Engineer: The target is TusC, a sulfurtransferase complex subunit from Pseudoalteromonas. The site spans strands, helices and loops, mixing acidic, polar and hydrophobic residues.

Target sequence: MSENILVINHTAPFDGANIREGLDMALIFAALDQNVSWLFKGPAVLALKAGNNASHLGMKNYFKQLKTLEIYDVEQIYVCAEAMSQFDLTTDDLNIDAQLLTLDAQQALLQQQDKVVSL

Starting antibody Fv: VH: QVQLQESGPGLVKPSETLSLTCTVSGFSVTNRNVHWVRQAPGKGLEWLGVIFGVIFSQYNTPFTSRLTISVDTSKNQFSLKLSSVTAADTAVYYCARRRRLALDHWGQGTLVTVSS VL: EIVLTQSPDFQSVTPKEKVTITCRASQSVSRRLHWYQQKPDQSPKLLIKHASELQSGIPSRFSGSGSGTDFTLTINSLEAEDAATYYCQQSYIVQSTFGQGTKLEIK

The predicted pose of the binder on its target:
């Protein structure tokens, strides 16, 4: 029986540990055949920015690991539209294929989850 | 080999509910979403909505009061129900799989005619 | 709602010519713009994803460009089998939309 799992990252990226934990959680649940969604809110959207100085953030291997999302078919990846606007980002600025969700759409997503993991 | 196949009644009377299924193979419904798109005769493509697994659905705004998209994971089937149909709902209905944000595989489509 | 407007609505074209179709978005969709080909009585077929990435199995005469609000699909040497209707689609937000379509006919 598949469960619906939402992984949320909402904190600023310091050295990438928090977003790496989010990636690991998303991939683990996908490997267990769960319905996985991954949402980035607040300053966490900055961790996805393409062209970040990976050595400066300690994130070089993390960006390489994001490519594994395609291998495990993790396709439900979202960013908060308000956070993207706040930081003047579009999805082309990101190193993964993600879609924007408004706050109303985020609330709808959250209401239908069996488990929520917030990081 | 990803495959999607729409099926349904072909003819529906006005004011009734249109019900369609999309049977899929070659991918798990657990980790993929399926979009529904329709095309009225001689017209363009109209996005109806999407569902991820069993839980997250989003509908094109004009349809939010009439449209339900659902999934039966045990049968690898997605369903579409559109209530209170009129002649304006006559169209070919497609289901399609999304990968990397694009619809890379489409079913053959099924024509639904709304007529008394 | 993000509206996509294609130009032209239709065009009669001669084989081997270069054909250009445009898609304009009502607001920025970054590079989340995809192109589909639909031949009569067939399902749509993905040609280009993310503005410029050619889908596997699609001939190299097809190319795409653009970002933001203005996008172009180009067929560099039109072949007879390219007579079809072409649609752009945005996936920038979950509520996706299609352009109205551009029909190409062979003279």
């Amino acid at each position: 029986m598949s469960e619906n799992i939402l992984v949320i990252n909402h904190t600023a990226p310091f050295d990438g540990a928090n977003i790496r934990e989010g990636l690991d959680m998303a991939l683990i649940f996908a490997a267990l055949d769960q319905n996985v969604s991954w949402l980035f809110k607040g300053p966490a959207v900055l961790a996805l920015k393409a062209g970040n100085n990976a050595s400066h953030l300690g994130m070089k291997n993390y960006f390489k690991q994001l490519k594994t999302l395609e291998i495990y078919d993790v396709e439900q990846i979202y960013v908060c539209a308000e956070a993207m606007s706040q930081f003047d980002l579009t999805t082309d600025d990101l190193n993964i294929d993600a879609q924007l969700l408004t706050l109303d759409a985020q609330q709808a997503l959250l209401q239908q989850q069996d488990k929520v993991v917030s990081l | 080999q990803v495959q999607l196949q729409e099926s349904g009644p072909g003819l529906v009377k006005p004011s009734e509910t249109l019900s369609l299924t999309c049977t899929v193979s070659g991918f798990s419904v657990t980790n993929r979403n399926v979009h529904w798109v329709r095309q009225a005769p001689g017209k363009g493509l109209e996005w109806l909505g999407v569902i991820f697994g069993v839980i997250f659905s989003q509908y094109n705004t004009p349809f939010t009061s009439r449209l339900t998209i659902s999934v039966d994971t045990s049968k690898n089937q997605f369903s579409l129900k559109l209530s209170s149909v009129t002649a304006a709902d006559t169209a070919v209905y497609y289901c399609a799989r999304r990968r990397r944000l694009a619809l890379d595989h489409w079913g053959q489509g099924t024509l639904v005619t709304v007529s008394s | 709602e993000i509206v996509l407007t294609q130009s032209p609505d239709f065009q009669s074209v001669t084989p081997k010519e270069k054909v250009t179709i445009t898609c304009r978005a009502s607001q920025s969709v970054s590079r989340r713009l995809h192109w589909y080909q639909q031949k009569p009585d067939q399902s749509p077929k993905l040609l280009i994803k993310h503005a410029s990435e050619l889908q596997s199995g699609i001939p190299s005469r097809f190319s795409g460009s653009g970002s933001g609000t203005d996008f172009t699909l180009t067929i560099n040497s039109l072949e007879a089998e390219d007579a079809a209707t072409y649609y752009c689609q945005q996936s920038y937000i979950v509520q996706s939309t299609f352009g109205q379509g551009t029909k190409l006919e062979i003279k």

Analyst: Every structure and outcome here is computed, not measured, and may be mistaken. Binder residues are marked HC or LC, for heavy or light chain, and unmarked residues are the target's. Numbering is sequential along each chain.

Engineer: The first round makes HC Gly53→Tyr, LC Arg31→Asp and LC Arg32→Gly. The glycine grazes Asn35, while the arginines form salt bridges with Asp92 and Asp97, respectively. What happens?

Analyst: The variant comes out far behind in the prediction, with no reliable pose, so the start stays. Removing both positive charges and placing an acid near Asp92 probably hurts, though no change is isolated.

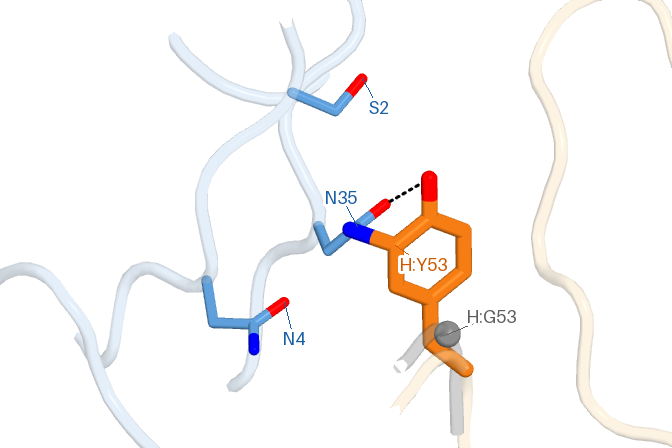
HC Gly53→Tyr near Asn4 and Asn35, with the old side chain gray, the new orange and target residues blue. Here and below, any dashes link polar atoms that lie close in one sampled model; the description keeps to bonds found in a majority of the models.

Engineer: What about HC Phe52→Met, in CDR-H2, where the ring rests against Gln76?

Analyst: The calculation is about level, and the start is retained. Methionine leans on Tyr78 instead, apparently trading one contact for a comparable one.

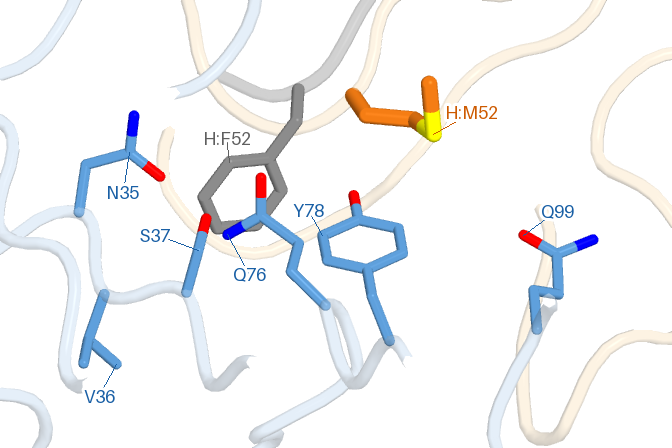
HC Phe52→Met with Asn35, Gln76 and Tyr78.

Engineer: And LC Ile93→Tyr? That CDR-L3 isoleucine only brushes Gln99 and Leu100.

Analyst: The modelled interface improves, making this the best design so far. Tyrosine packs against Leu100, and its longer reach likely covers more hydrophobic surface, outweighing the hydrogen bonds LC Arg32 loses with Thr91.

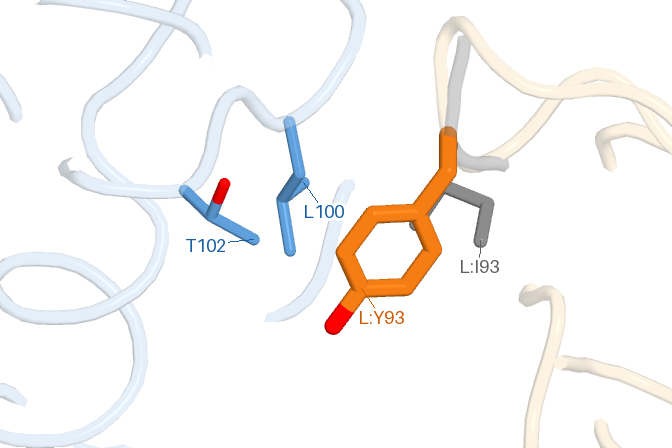
LC Ile93→Tyr beside Leu100 and Thr102.

Engineer: Onto that go HC Val54→Ser, LC Ser30→Gly and LC Arg32→Tyr. The valine skims Asn4 and Asn35. In CDR-L1, the serine hydrogen-bonds to Thr91 and Asp92, and the arginine contacts Thr91 and the Ile96 backbone.

Analyst: This set is strongly favored by the calculation and carries forward. LC Tyr32 lies against Thr91 and Ala98 and hydrogen-bonds to the Ile96 and Ala98 backbones, while the other new residues hardly touch. A ring may suit this patch better than arginine, but the credit belongs to the set.

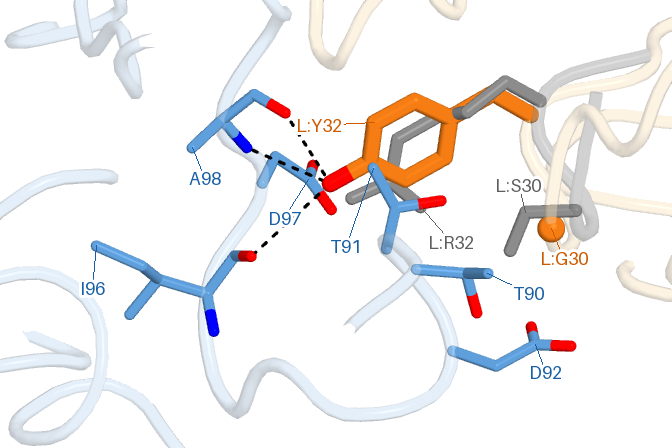
LC Arg32→Tyr and LC Ser30→Gly with Thr91, Asp92, Ile96 and Ala98.

Engineer: Next are HC Phe52→Ala and LC Tyr32→Phe. The HC ring now contacts Asn35, Val36 and Gln76, and the tyrosine makes those backbone bonds. How does the pair fare?

Analyst: It outperforms in silico and becomes the best design so far. LC Phe32 sits against Thr91 and Asp97 without those bonds, and alanine makes little contact. Elsewhere HC Phe56 gains Leu101 and HC Arg98 forms a salt bridge with Glu75, although HC Arg100 loses Asp97. The pair may let the interface settle differently.

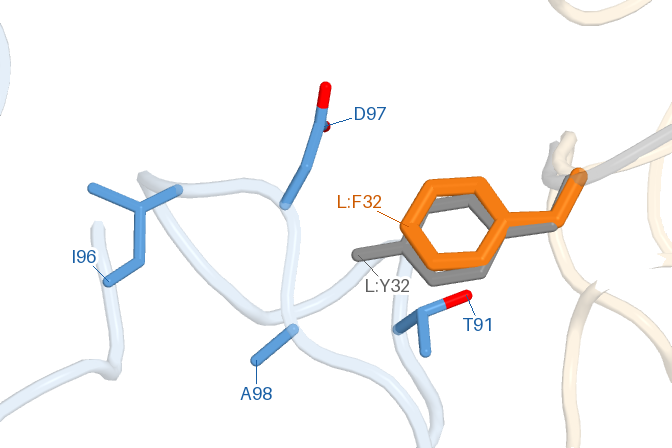
LC Tyr32→Phe among Thr91, Ile96, Asp97 and Ala98.

Engineer: How about HC Ala52→Thr with HC Ile55→Gly? The alanine scarcely reaches Gln76 and Tyr78, and the isoleucine rests on Asn4 and Asn35.

Analyst: Predicted binding is essentially unchanged, and neither is kept. Both new residues make little contact, but HC Ser54 now engages Asn4 and Asn35, perhaps standing in for isoleucine.

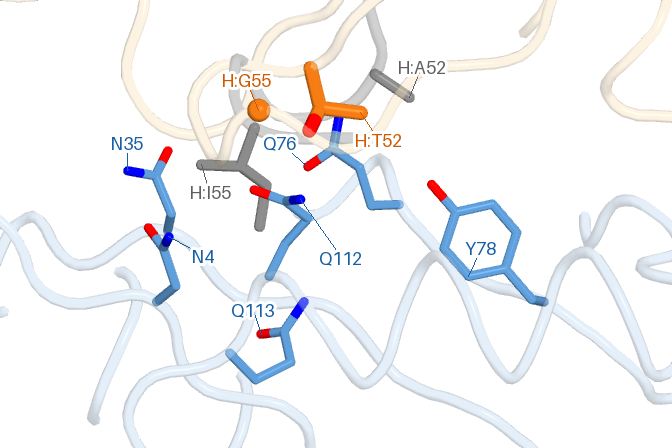
HC Ile55→Gly and HC Ala52→Thr with Asn4, Asn35, Gln76 and Tyr78.

Engineer: Now HC Ile55→Gly comes with HC Arg100→Trp and LC Val94→Leu. The CDR-H3 arginine bonds to Glu75 through its own backbone. The valine touches Tyr78, Gln99 and Leu101 and pairs backbones with Leu100.

Analyst: It roughly ties in silico, so nothing carries forward. Tryptophan packs against Glu70, Val74 and Glu75, and leucine keeps Tyr78 and Leu101. Both backbone bonds survive, which may explain the tolerance.

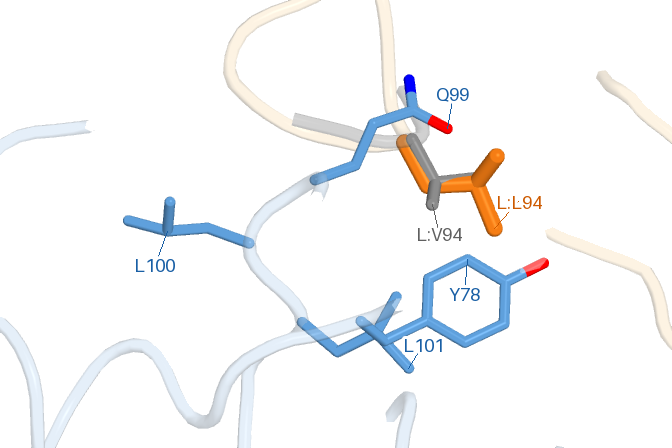
LC Val94→Leu with Tyr78, Gln99, Leu100 and Leu101.

Engineer: What does LC Tyr92→Asp do? The ring covers Thr90, Thr91 and Leu100, and its backbone pairs with that of Leu100.

Analyst: The prediction hardly moves, and tyrosine stays. Aspartate preserves the backbone pairing and hydrogen-bonds to Thr91, plausibly offsetting the lost packing.

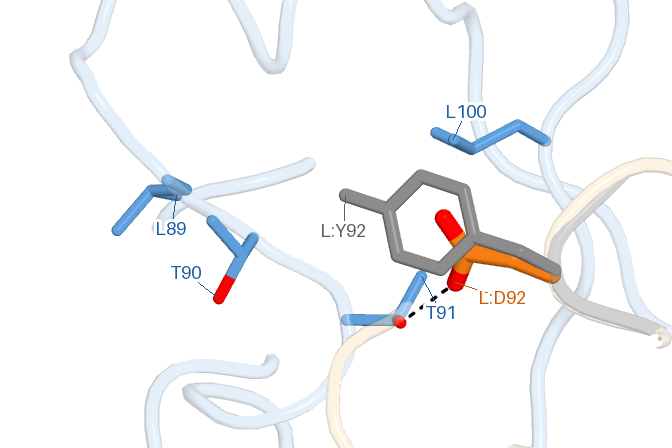
LC Tyr92→Asp near Thr90, Thr91 and Leu100.

Engineer: Consider HC Ile55→Thr, LC Phe32→His and LC Tyr93→Leu. The isoleucine contacts Asn4 and Asn35, the phenylalanine Thr91 and Asp97, and the tyrosine ring Ala81 and Leu100.

Analyst: The modelled interface deteriorates, and the set is dropped. Threonine hydrogen-bonds to Asn4 and Gln112, and histidine to Thr91, but leucine loses the Ala81 and Leu100 packing. That loss is a plausible cause, since tyrosine also beats isoleucine there, though the others may contribute.

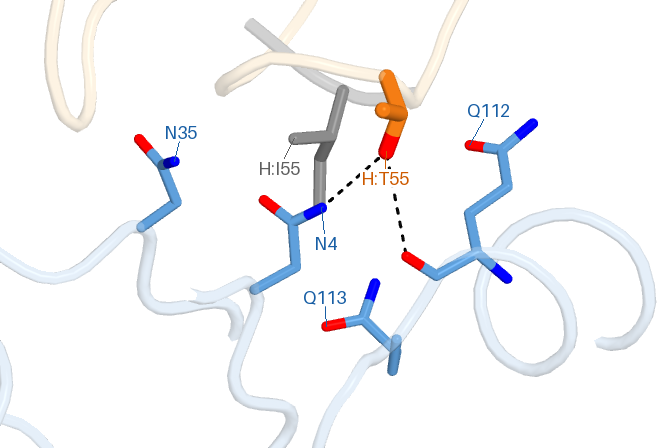
HC Ile55→Thr with Asn4, Asn35 and Gln112.

Engineer: What of HC Asn33→His plus LC Phe32→Tyr? The CDR-H1 asparagine grazes Glu75 and Gln76, and the ring sits on Thr91 and Asp97.

Analyst: The calculation shows no clear preference, so the best design so far stands. Histidine contacts Gln76 and hydrogen-bonds to Tyr78, while tyrosine bonds to the Ala98 backbone. These bonds may only repay the cost of displacing water.

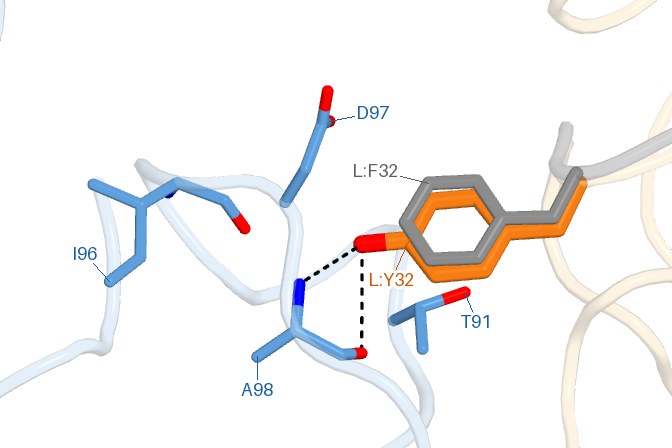
LC Phe32→Tyr beside Thr91, Asp97 and Ala98.

Engineer: Then LC Gly30→Glu and LC Arg31→Lys. The glycine lightly touches Thr91 and Asp92, while the arginine lies against Asp92 and bonds to it through its backbone.

Analyst: Together they are predicted to weaken binding greatly, and are discarded. Glutamate contacts Thr90 and Thr91 but brings its negative charge close to Asp92, which lysine scarcely reaches. Repulsion and the lost arginine contacts probably combine.

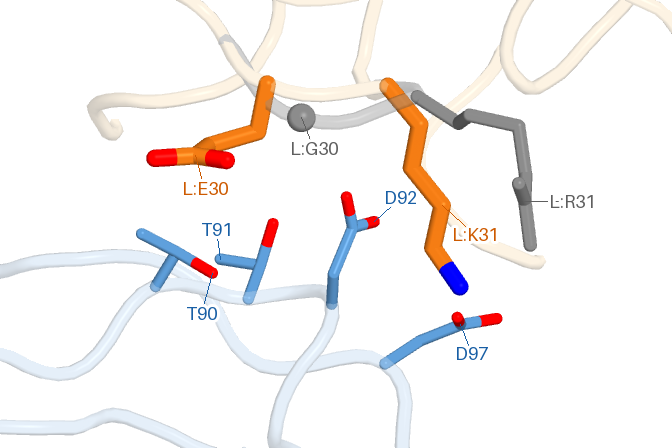
LC Gly30→Glu and LC Arg31→Lys with Thr90, Thr91 and Asp92.

Engineer: And HC Asn33→Leu with LC Ser91→Met? The asparagine sits at the fringe of Glu75 and Gln76, and the serine's backbone bonds to Gln99.

Analyst: This pair underperforms in silico and is left out. Both positions keep their contacts, so those don't explain it. Elsewhere HC Phe56 loses Leu101 and HC Arg98 its Glu75 salt bridge, suggesting an indirect disturbance.

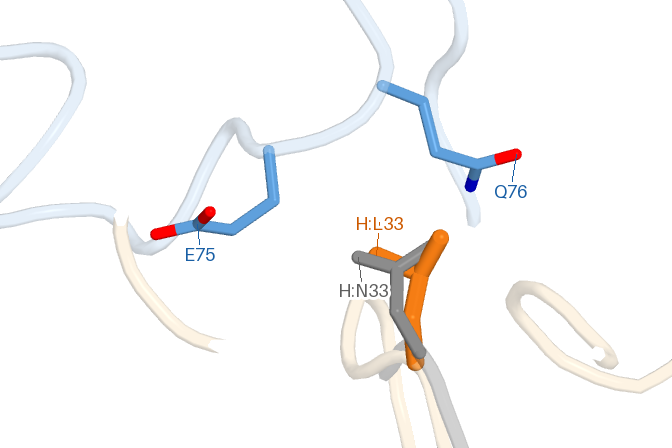
HC Asn33→Leu near Glu75 and Gln76.

Engineer: Another round pairs HC Ile55→Gly with LC Tyr92→Leu. The isoleucine meets Asn4 and Asn35, and the tyrosine Thr90, Thr91 and Leu100.

Analyst: It is heavily disfavored by the calculation and not adopted. No dependable pose emerges, so contacts offer no explanation. The glycine is tolerated in other combinations, which casts suspicion on leucine or the pairing. Since aspartate is also tolerated at LC 92, losing the ring alone seems insufficient, and a polar group may matter.

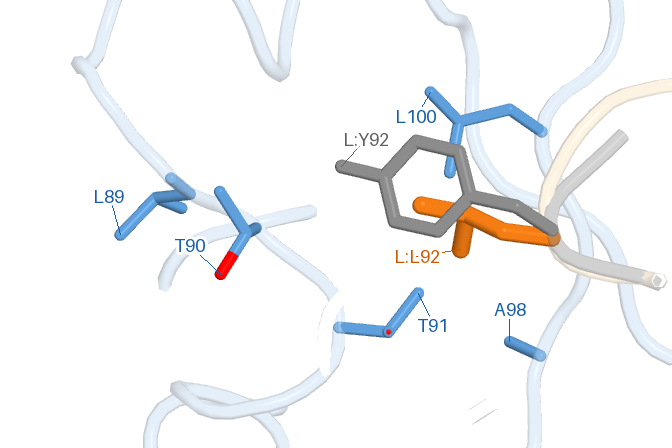
LC Tyr92→Leu, laid onto the earlier design's pose, with Thr90, Thr91 and Leu100.

Engineer: What about HC Asn31→Ser and LC Ser91→Asp? The asparagine hydrogen-bonds with Asn35 and the Val36 backbone, and the serine has its backbone bond to Gln99.

Analyst: They come out behind in the prediction and are set aside. HC Ser31 loses both bonds. LC Asp91 keeps its own, but HC Arg98 lets go of Glu75 and Gln99. Either set of losses could be responsible.

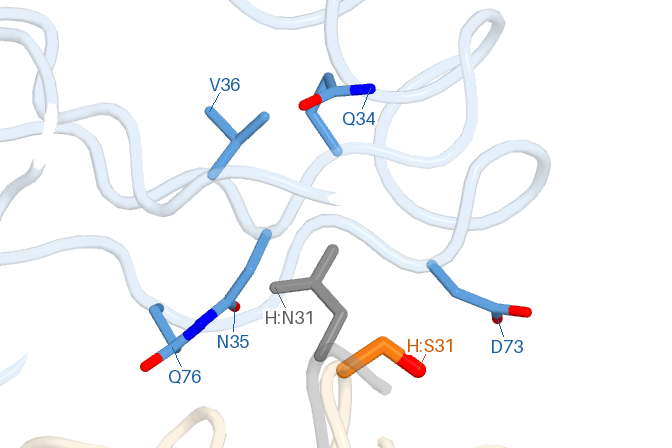
HC Asn31→Ser with Asn35, Val36 and Asp73.

Engineer: Which design is best overall?

Analyst: The fifth round's, which comes out far ahead of the start in the prediction, with a confidently modelled interface. It carries HC Phe52→Ala, HC Val54→Ser, LC Ser30→Gly, LC Arg32→Phe and LC Ile93→Tyr.

Its sequence: VH: QVQLQESGPGLVKPSETLSLTCTVSGFSVTNRNVHWVRQAPGKGLEWLGVIAGSIFSQYNTPFTSRLTISVDTSKNQFSLKLSSVTAADTAVYYCARRRRLALDHWGQGTLVTVSS VL: EIVLTQSPDFQSVTPKEKVTITCRASQSVGRFLHWYQQKPDQSPKLLIKHASELQSGIPSRFSGSGSGTDFTLTINSLEAEDAATYYCQQSYYVQSTFGQGTKLEIK

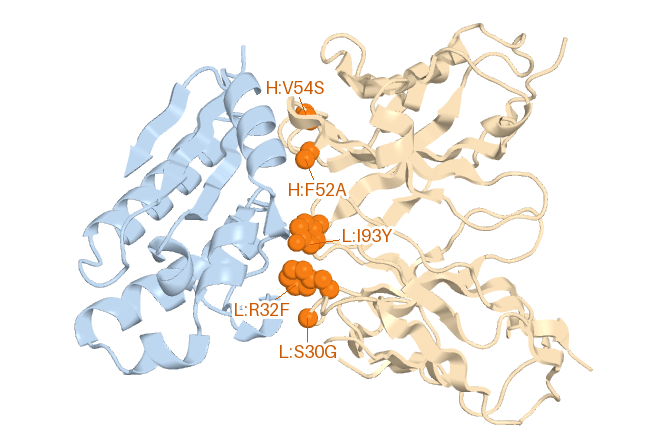
The final complex, with the target pale blue, the binder pale orange and side chains that differ from the start as orange spheres.

Engineer: So what does this target want from a binder?

Analyst: The predictions favor a CDR-L3 whose backbone bonds to Gln99 and Leu100, with tyrosine at LC 93 covering Ala81 and Leu100, and valine or leucine at LC 94. They favor phenylalanine or tyrosine at LC 32 against Thr91, beside LC Arg31 at Asp92. In the best model, HC Phe56 covers the hydrophobic patch around Leu101 and Leu109, HC Arg98 and HC Arg99 meet the acidic patch of Asp73 and Glu75, and HC Asn31 bonds to Asn35 and Val36.

The cautions come from combined changes and are less certain. The predictions disfavor designs with acids at LC 30 or LC 31 near Asp92, leucine at LC 92 or LC 93, or methionine or aspartate replacing the small LC Ser91. Extra hydrogen bonds alone are no assurance of a predicted gain.